# Side-chain changes in a minibinder against a DUF6984 domain-containing protein

The binder covers a face of the target's β-sheet and the adjoining loops, where aromatic and aliphatic side chains lie next to acidic ones. The target is a DUF6984 domain-containing protein from unclassified Bacteroidota, possibly a single domain of it, and the binder is a helical protein of 92 residues. All structures and binding effects described here come from computation, not from experiment.

Target sequence: MRKLYQKEKLLINCILEGKSHEYDIENLYVSEMNDGGMGSLYFIMEDKDEHYRKMGRMIVEKQFLDTDNVPILVSLNVDEDGYLFELDIWRADFGIILEYPTC

Starting binder sequence: SSPLARKAKRVGKNPEFLGLGEEILALQKKHGLTFEYQAFEAFVEHVKKGQEKQFKIAGDKYKYKLEKKAMQEEKYRKILAIFKQMLELVFG

The two are predicted to dock like this:
Amino acid sequence: MRKLYQKEKLLINCILEGKSHEYDIENLYVSEMNDGGMGSLYFIMEDKDEHYRKMGRMIVEKQFLDTDNVPILVSLNVDEDGYLFELDIWRADFGIILEYPTC
Amino acid sequence: SSPLARKAKRVGKNPEFLGLGEEILALQKKHGLTFEYQAFEAFVEHVKKGQEKQFKIAGDKYKYKLEKKAMQEEKYRKILAIFKQMLELVFG
């Protein structure tokens, strides 16, 4: 468990665009997904006990190109209560991200 | 190589698996799902090459994405059903 890196904050705020004011991400905690080096994250709620959060919906999705022109799809998902749940980073060939996406 | 990796190589050459794959690709092309099209081709290649770590990750991630999209958009429900059949051939 760790706070977001600056590059991750920049990406999240970029893909949120006009919705960025709805989400205060500066002090959120995340855990890294075991997704083969694509950089996906789970958002952690500090006061969560035994009750598992469930995916609600995808609120934004944006496509990028890696340095080798393989597409990268970035999605931001919220739980059923509307709180940030997952940053999903998906390189089309499921390989390691060569360069972290930026706007 | 693992037994699952060897099975995946055989399945990747199986006409049933390949036919289901062509159905998915046709649906994705019909609906303009260009990223999903490319990612699906990569999954199939990982299966054909017996790249167990990659096709496990790809299968899980692709299924998850289809499940979430199918909750909101009808066009993904048929694709998800066909993809589940392909996963059963590989993992069942």
């Amino acid at each position: 468990m760790r706070k977001l890196y600056q590059k991750e904050k920049l990406l999240i705020n970029c893909i949120l665009e006009g919705k960025s004011h709805e989400y205060d991400i500066e002090n959120l905690y995340v855990s890294e997904m075991n997704d083969g080096g694509m950089g996906s994250l789970y958002f952690i709620m500090e006061d969560k006990d035994e009750h598992y959060r469930k995916m609600g919906r995808m609120i934004v999705e944006k496509q990028f190109l890696d340095t080798d022109n393989v597409p990268i799809l970035v999605s931001l998902n919220v739980d059923e209560d509307g709180y940030l749940f997952e940053l999903d980073i998906w390189r089309a060939d499921f390989g390691i991200i060569l360069e972290y996406p930026t706007c | 190589s693992s037994p699952l990796a060897r099975k995946a190589k055989r399945v990747g050459k199986n006409p049933e698996f390949l036919g289901l794959g062509e159905e998915i690709l046709a649906l994705q092309k019909k609906h303009g799902l260009t990223f999903e099209y490319q990612a699906f081709e990569a999954f199939v290649e990982h299966v054909k090459k017996g790249q167990e770590k990659q096709f496990k990750i790809a299968g899980d991630k692709y299924k998850y994405k289809l499940e979430k999209k199918a909750m909101q958009e009808e066009k993904y429900r048929k694709i998800l059903a066909i993809f589940k059949q392909m996963l059963e051939l590989v993992f069942g």

The binder meets this surface with its third helix, which carries positions 35 to 46, and its fourth, which carries positions 57 to 72. Each step alters the working design, the best one so far, and is compared with it. Changes always refer to binder residues.

## Step 1: Phe35Leu and Ala42Ile

Together, Phe35Leu and Ala42Ile give much lower predicted affinity and are dropped. The phenylalanine rests against target Pro71, Ile72, Leu73, Trp90 and Ala92, whereas leucine reaches only Pro71 and Leu73. At position 42, isoleucine keeps alanine's contact with target Asp93 but loses Phe94. Both changes reduce packing, so either could be responsible.

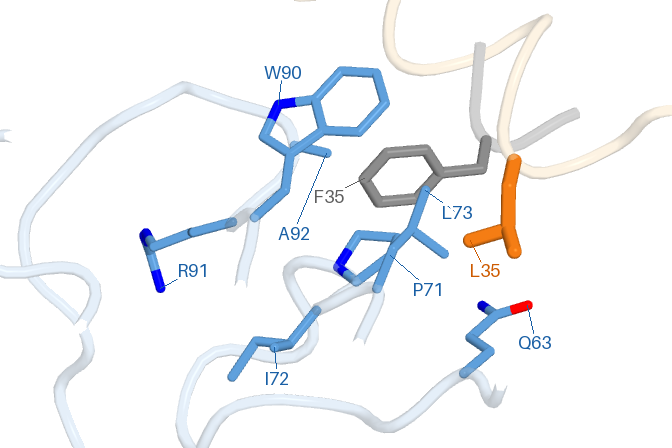
Phe35Leu near target Pro71, Leu73 and Trp90, with the old side chain gray, the new one orange and target residues blue. These views use one predicted model apiece and draw its polar contacts as dashes; only those that persist from model to model count as bonds in the text.

## Step 2: Gln38Leu

Gln38Leu leaves predicted affinity essentially unchanged. Either side chain lies against target Pro71, which suggests that this contact does not need glutamine's amide. The working design keeps Gln38.

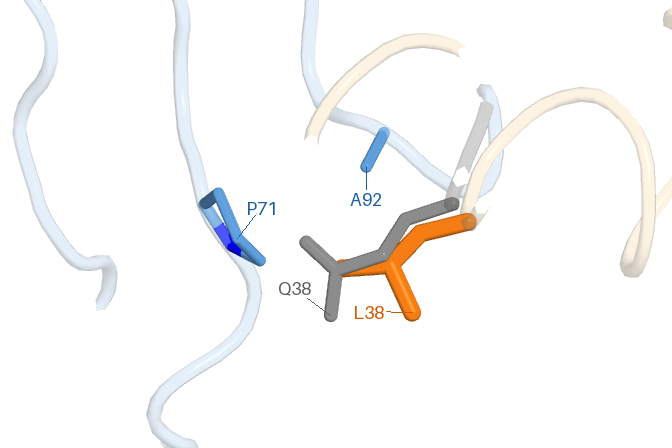
Gln38Leu beside target Pro71 and Ala92.

## Step 3: His46Phe

With His46Phe, the modelled interaction gets stronger, and the change enters the working design. Histidine forms a hydrogen bond to the backbone of target Asp93, while phenylalanine only grazes Asp93 and Phe94. These contacts do not explain the gain, although a nonpolar ring may be better suited to the vicinity of Phe94.

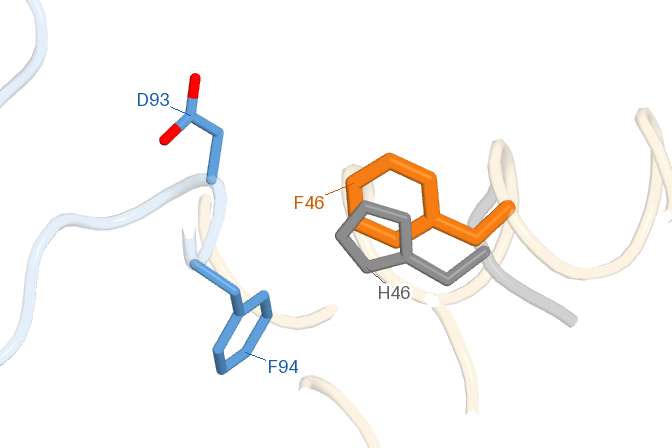
His46Phe near target Asp93 and Phe94.

## Step 4: Lys65Met

The predicted effect of Lys65Met is strongly negative, and lysine stays. Lys65 forms a salt bridge with target Asp88, donates a hydrogen bond to Ser75 and lies against Trp90. With methionine, the complex cannot be modelled reliably. Methionine offers a similar nonpolar chain without the charged tip, so the polar interactions are the likely requirement.

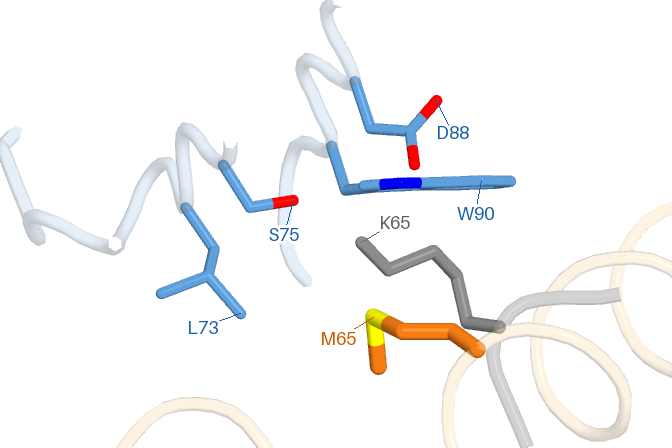
Lys65Met among target Leu73, Ser75, Asp88 and Trp90.

## Step 5: Phe35Tyr

Predicted affinity is much lower with Phe35Tyr, which is discarded. Tyrosine retains most of the ring's packing and adds hydrogen bonds to the backbone of target Trp90 and Ala92. However, it loses target Ile72, and binder Ala39 loses target Ala92. Accommodating the hydroxyl may disturb the fit more than the new bonds repay.

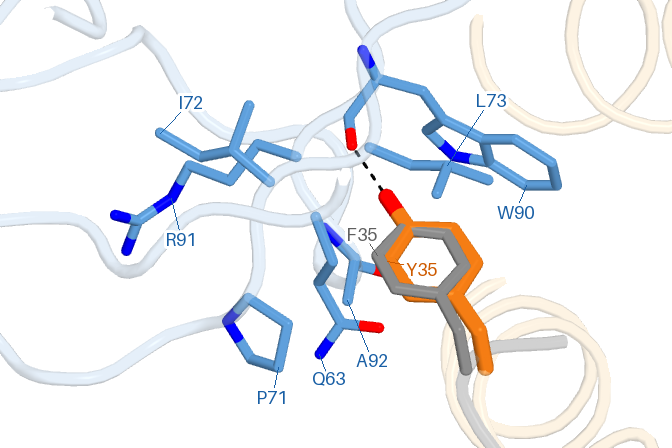
Phe35Tyr with target Ile72, Trp90 and Ala92.

## Step 6: Ala39Val

Ala39Val makes the modelled interaction much weaker and is not kept. Alanine fits against target Trp90, Ala92 and Phe94, but the larger valine loses Trp90. Although some packing appears elsewhere, binder Lys61 loses its contact with target Met38 and its hydrogen bonds to Ser40 and the Ile89 backbone. The branched side chain probably crowds a close junction.

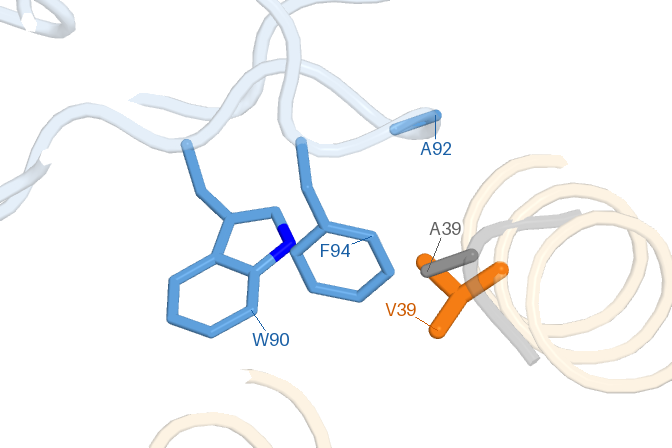
Ala39Val facing target Trp90, Ala92 and Phe94.

## Step 7: Leu18Ile and Tyr64Arg

Leu18Ile and Tyr64Arg together give higher predicted affinity, and both are carried forward. Position 18, in the second helix, has no persistent target contact with either residue. Tyr64 packs and hydrogen-bonds with target Glu86, whereas arginine merely brushes target Tyr42. Elsewhere, binder Phe46 settles against target Phe94, and binder Ile57 against target Gly36. A positive charge may suit this acidic region, but the two changes cannot be credited separately.

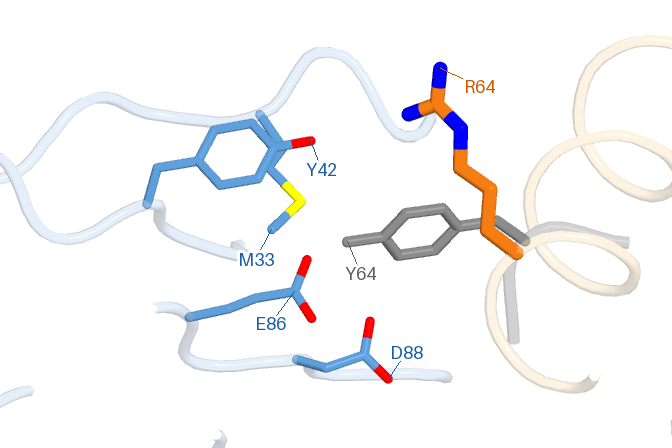
Tyr64Arg near target Tyr42, Glu86 and Asp88.

## Step 8: Tyr62Val and Met71Tyr

Combining Tyr62Val with Met71Tyr has a large negative predicted effect, so neither is retained. Tyr62 spans target Trp90 and Phe94, while the shorter valine reaches only Trp90. Binder Met71 packs against target Met55, a contact that tyrosine does not maintain. Binder Phe35, Gln38 and Ala39 also lose some packing. The share due to each change is unresolved.

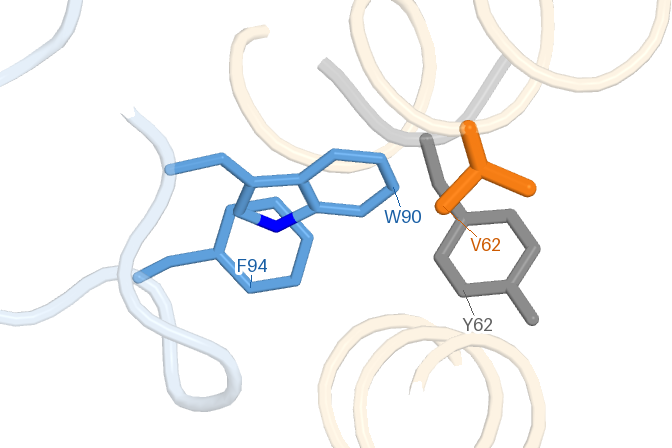
Tyr62Val beside target Trp90 and Phe94.

## Step 9: Tyr62Gln

The modelled interaction gets far weaker with Tyr62Gln, and tyrosine remains. No dependable binding arrangement emerges for this variant. A flexible, polar amide is probably a poor substitute for a ring lying against target Trp90 and Phe94.

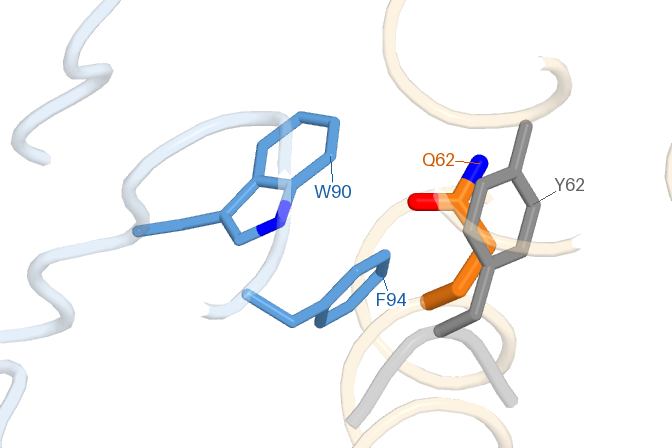
Tyr62Gln with target Trp90 and Phe94.

## Step 10: Glu36Ile

Glu36Ile is set aside because predicted affinity is much lower. Neither side chain touches the target consistently, so direct contacts do not account for this. Binder Gln38 and Ala39 lose target Ala92, and binder Ile57 loses target Gly36. An indirect effect on the third helix is plausible, since β-branched isoleucine is generally less favorable in helices.

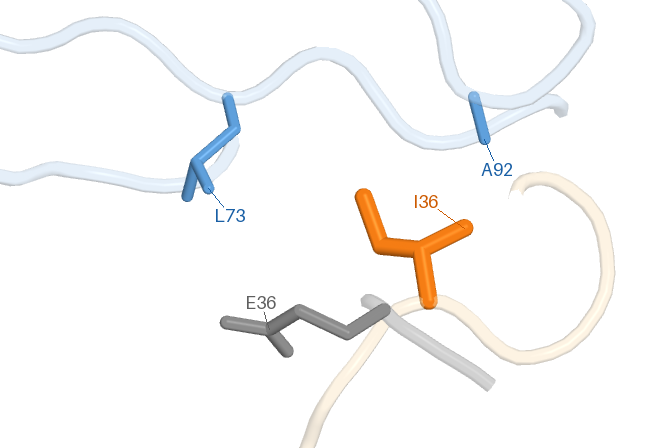
Glu36Ile near target Leu73 and Ala92.

## Step 11: Phe35Trp and Arg64Leu

For Phe35Trp with Arg64Leu, the predicted effect is strongly negative, and the working design stands. Tryptophan keeps most of phenylalanine's partners but exchanges target Ile72 for Gln63, while binder Gln38 and Ala39 lose target Ala92. Leucine gives up arginine's charge and its faint contact with target Tyr42. An oversized ring, the lost charge or both could be the cause.

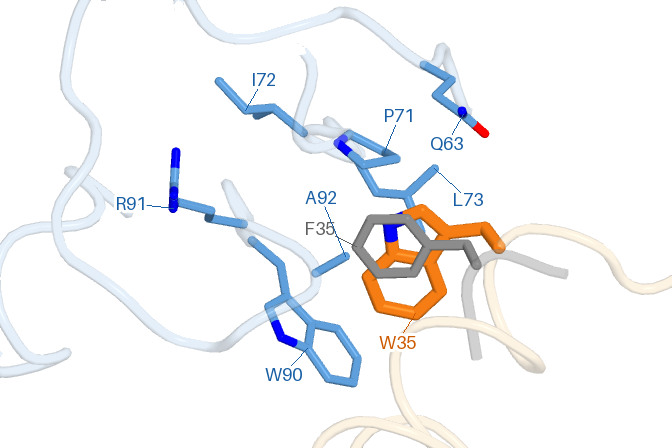
Phe35Trp among target Gln63, Pro71, Ile72 and Trp90.

## Step 12: Ala39Gly and Ala58Leu

Ala39Gly and Ala58Leu together weaken the modelled interaction greatly and are dropped. Without alanine's methyl group, position 39 scarcely meets target Trp90, Ala92 and Phe94. Leu58 touches target Phe94 as alanine does, but binder Ala42 and Phe46 lose that ring. A new salt bridge from binder Lys68 to target Asp88 does not compensate. A gap at 39 and crowding at 58 are both possible explanations.

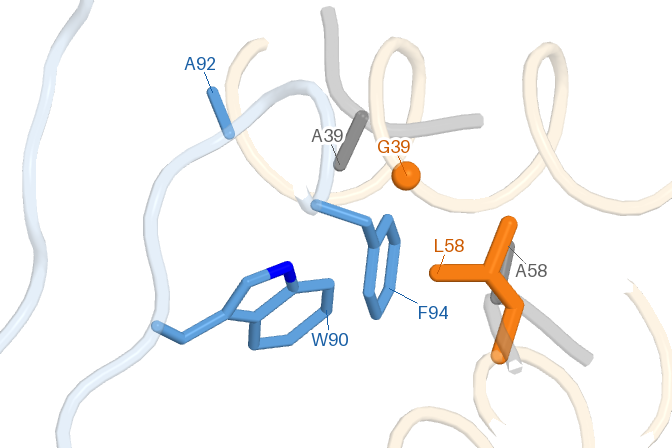
Ala39Gly and Ala58Leu around target Trp90, Ala92 and Phe94.

## Step 13: Lys61Trp

Predicted affinity is far lower with Lys61Trp, so lysine is retained. Lys61 forms salt bridges with target Asp35 and Asp88, hydrogen-bonds to Ser40 and the Ile89 backbone, and packs against Met38, Trp90 and Phe94. Tryptophan keeps only Phe94. The binder also shifts, and its Lys65 loses target Glu61 and Ser75. A bulky, neutral ring appears ill suited to this acidic site.

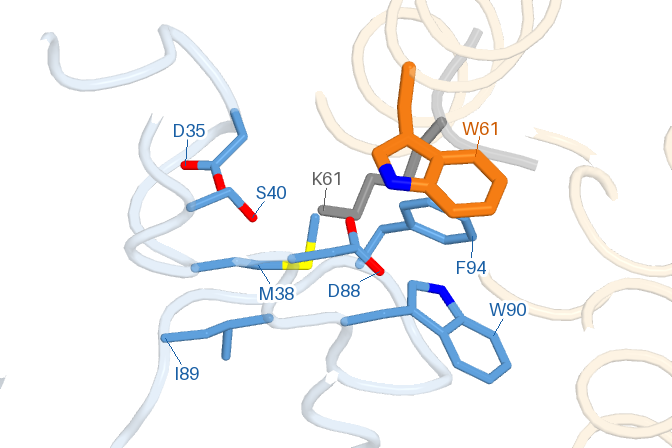
Lys61Trp among target Asp35, Ser40, Asp88 and Phe94.

## Step 14: Gln38Trp

Gln38Trp has a large negative predicted effect and is discarded. Tryptophan keeps glutamine's current contacts with target Pro71 and Ala92 and adds Val70. However, binder Ala39 loses target Ala92, and binder Gln72 loses target Arg57. Since leucine is tolerated here, the difficulty is probably bulk rather than hydrophobicity.

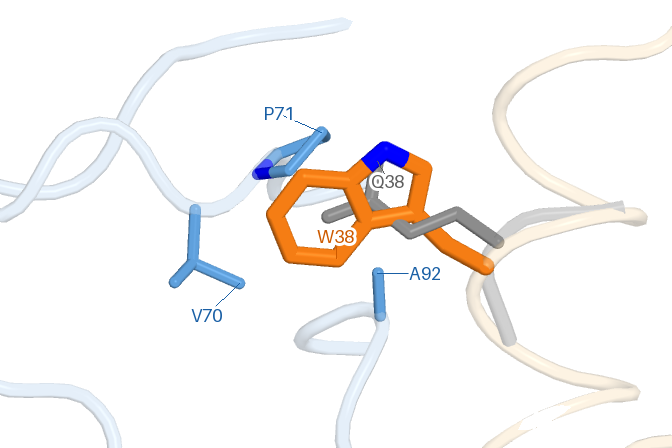
Gln38Trp beside target Val70, Pro71 and Ala92.

## Step 15: Phe35Ile

With Phe35Ile, the modelled interaction gets much weaker, and phenylalanine stays. Isoleucine touches target Gln63, Pro71 and Leu73 but misses Ile72, Trp90 and Ala92. Like leucine, it seems unable to span the patch that the flat ring covers.

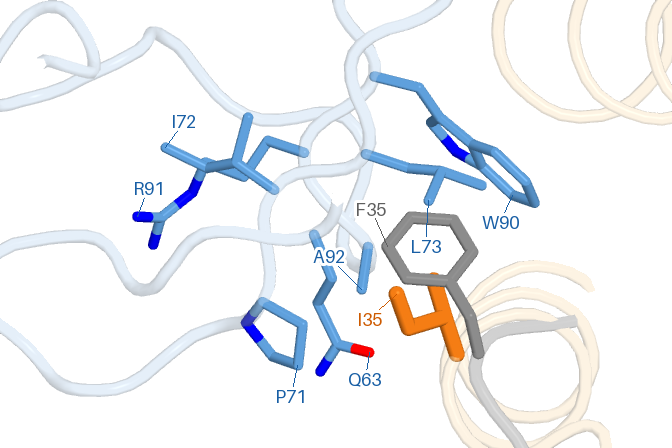
Phe35Ile with target Gln63, Pro71, Leu73 and Trp90.

## Step 16: Phe35Tyr

Repeated on the current working design, Phe35Tyr again gives much lower predicted affinity and is not kept. Tyrosine hydrogen-bonds to the target Trp90 backbone but loses Ile72. Despite new contacts from the fourth helix's lysines, binder Ala39 loses target Ala92 and binder Tyr62 loses target Phe94. Every replacement at position 35 gives up Ile72, suggesting a close match to phenylalanine's shape.

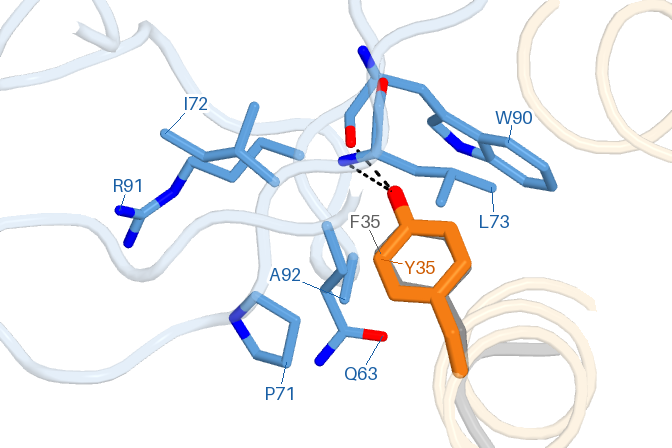
Phe35Tyr near target Ile72, Leu73 and Trp90.

## Step 17: Lys61Ser

The predicted effect of Lys61Ser is negative, though less severe than that of tryptophan, and lysine stays. Serine touches only target Phe94, giving up the salt bridges and hydrogen bonds. Both replacements lose these polar interactions, so tryptophan's extra cost may come from displacing the binder.

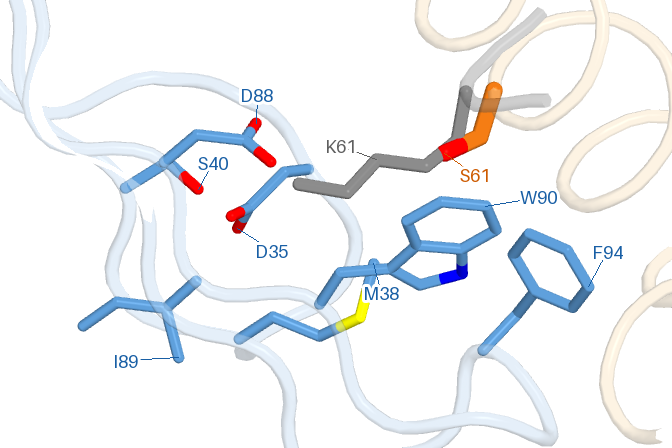
Lys61Ser among target Asp35, Ser40, Asp88 and Phe94.

## Step 18: Ile57Met and Tyr62Trp

Predicted affinity is lower with Ile57Met and Tyr62Trp, and neither is adopted. Methionine trades isoleucine's contact with target Gly36 for Asp35, Met38 and Phe94. Tryptophan lies against target Trp90 and Phe94, as tyrosine does. The contacts neither explain the decline nor identify which change causes it.

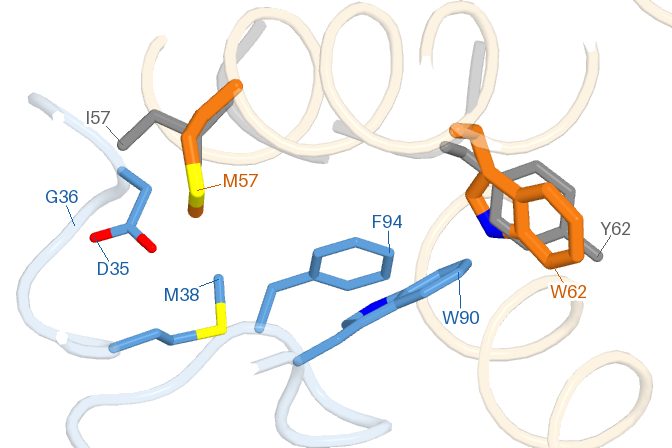
Ile57Met and Tyr62Trp near target Gly36, Met38, Trp90 and Phe94.

## Step 19: Ala58Tyr

Ala58Tyr makes the modelled interaction far weaker, and alanine remains. Tyrosine keeps the contact with target Phe94 and adds Asp93, but binder Ala39 loses Phe94 and binder Ile57 loses target Gly36. As with leucine, a larger residue here accompanies lost packing around Phe94, which suggests limited room.

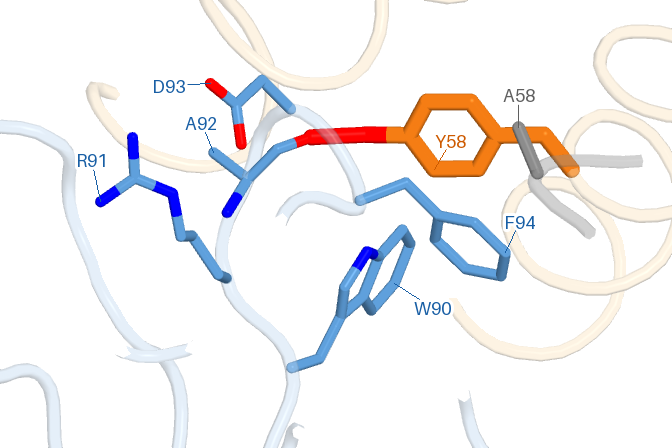
Ala58Tyr beside target Asp93 and Phe94.

## The resulting design

The best design carries Leu18Ile, His46Phe and Tyr64Arg. Its predicted affinity is much higher than that of the starting binder, and its interface is modelled with confidence.

Final binder sequence: SSPLARKAKRVGKNPEFIGLGEEILALQKKHGLTFEYQAFEAFVEFVKKGQEKQFKIAGDKYKRKLEKKAMQEEKYRKILAIFKQMLELVFG

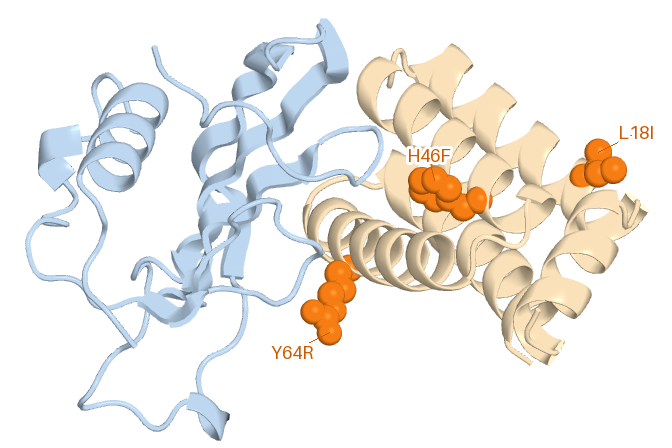
The whole final complex, with the target pale blue, the binder pale orange and side chains that differ from the start as orange spheres.

## What this target wants from a binder

On the nonpolar surface, the predictions favor a close fit. Binder position 35 does best with phenylalanine, spanning target Pro71, Ile72, Leu73, Trp90 and Ala92. Binder Tyr62 covers target Trp90 and Phe94, and alanines at binder positions 39 and 58 appear to leave room for those rings. Phenylalanine is preferred to histidine at binder position 46, and position 38 accepts glutamine or leucine.

On the acidic surface, the predictions favor lysines at binder positions 61 and 65. Both pair with target Asp88, while Lys61 also reaches target Asp35 and Ser40, and Lys65 reaches target Glu61 and Ser75. Binder Arg64 and Ile18 are supported only as a pair.

The predictions argue against replacing either lysine with a neutral residue, against bulky rings at binder positions 38 and 58, and against valine at 39 or glutamine at 62. Binder Glu36 is better left in place than changed to isoleucine, despite having no lasting target contact. Throughout, an added contact or hydrogen bond is not expected to help if it comes at the cost of the surrounding fit.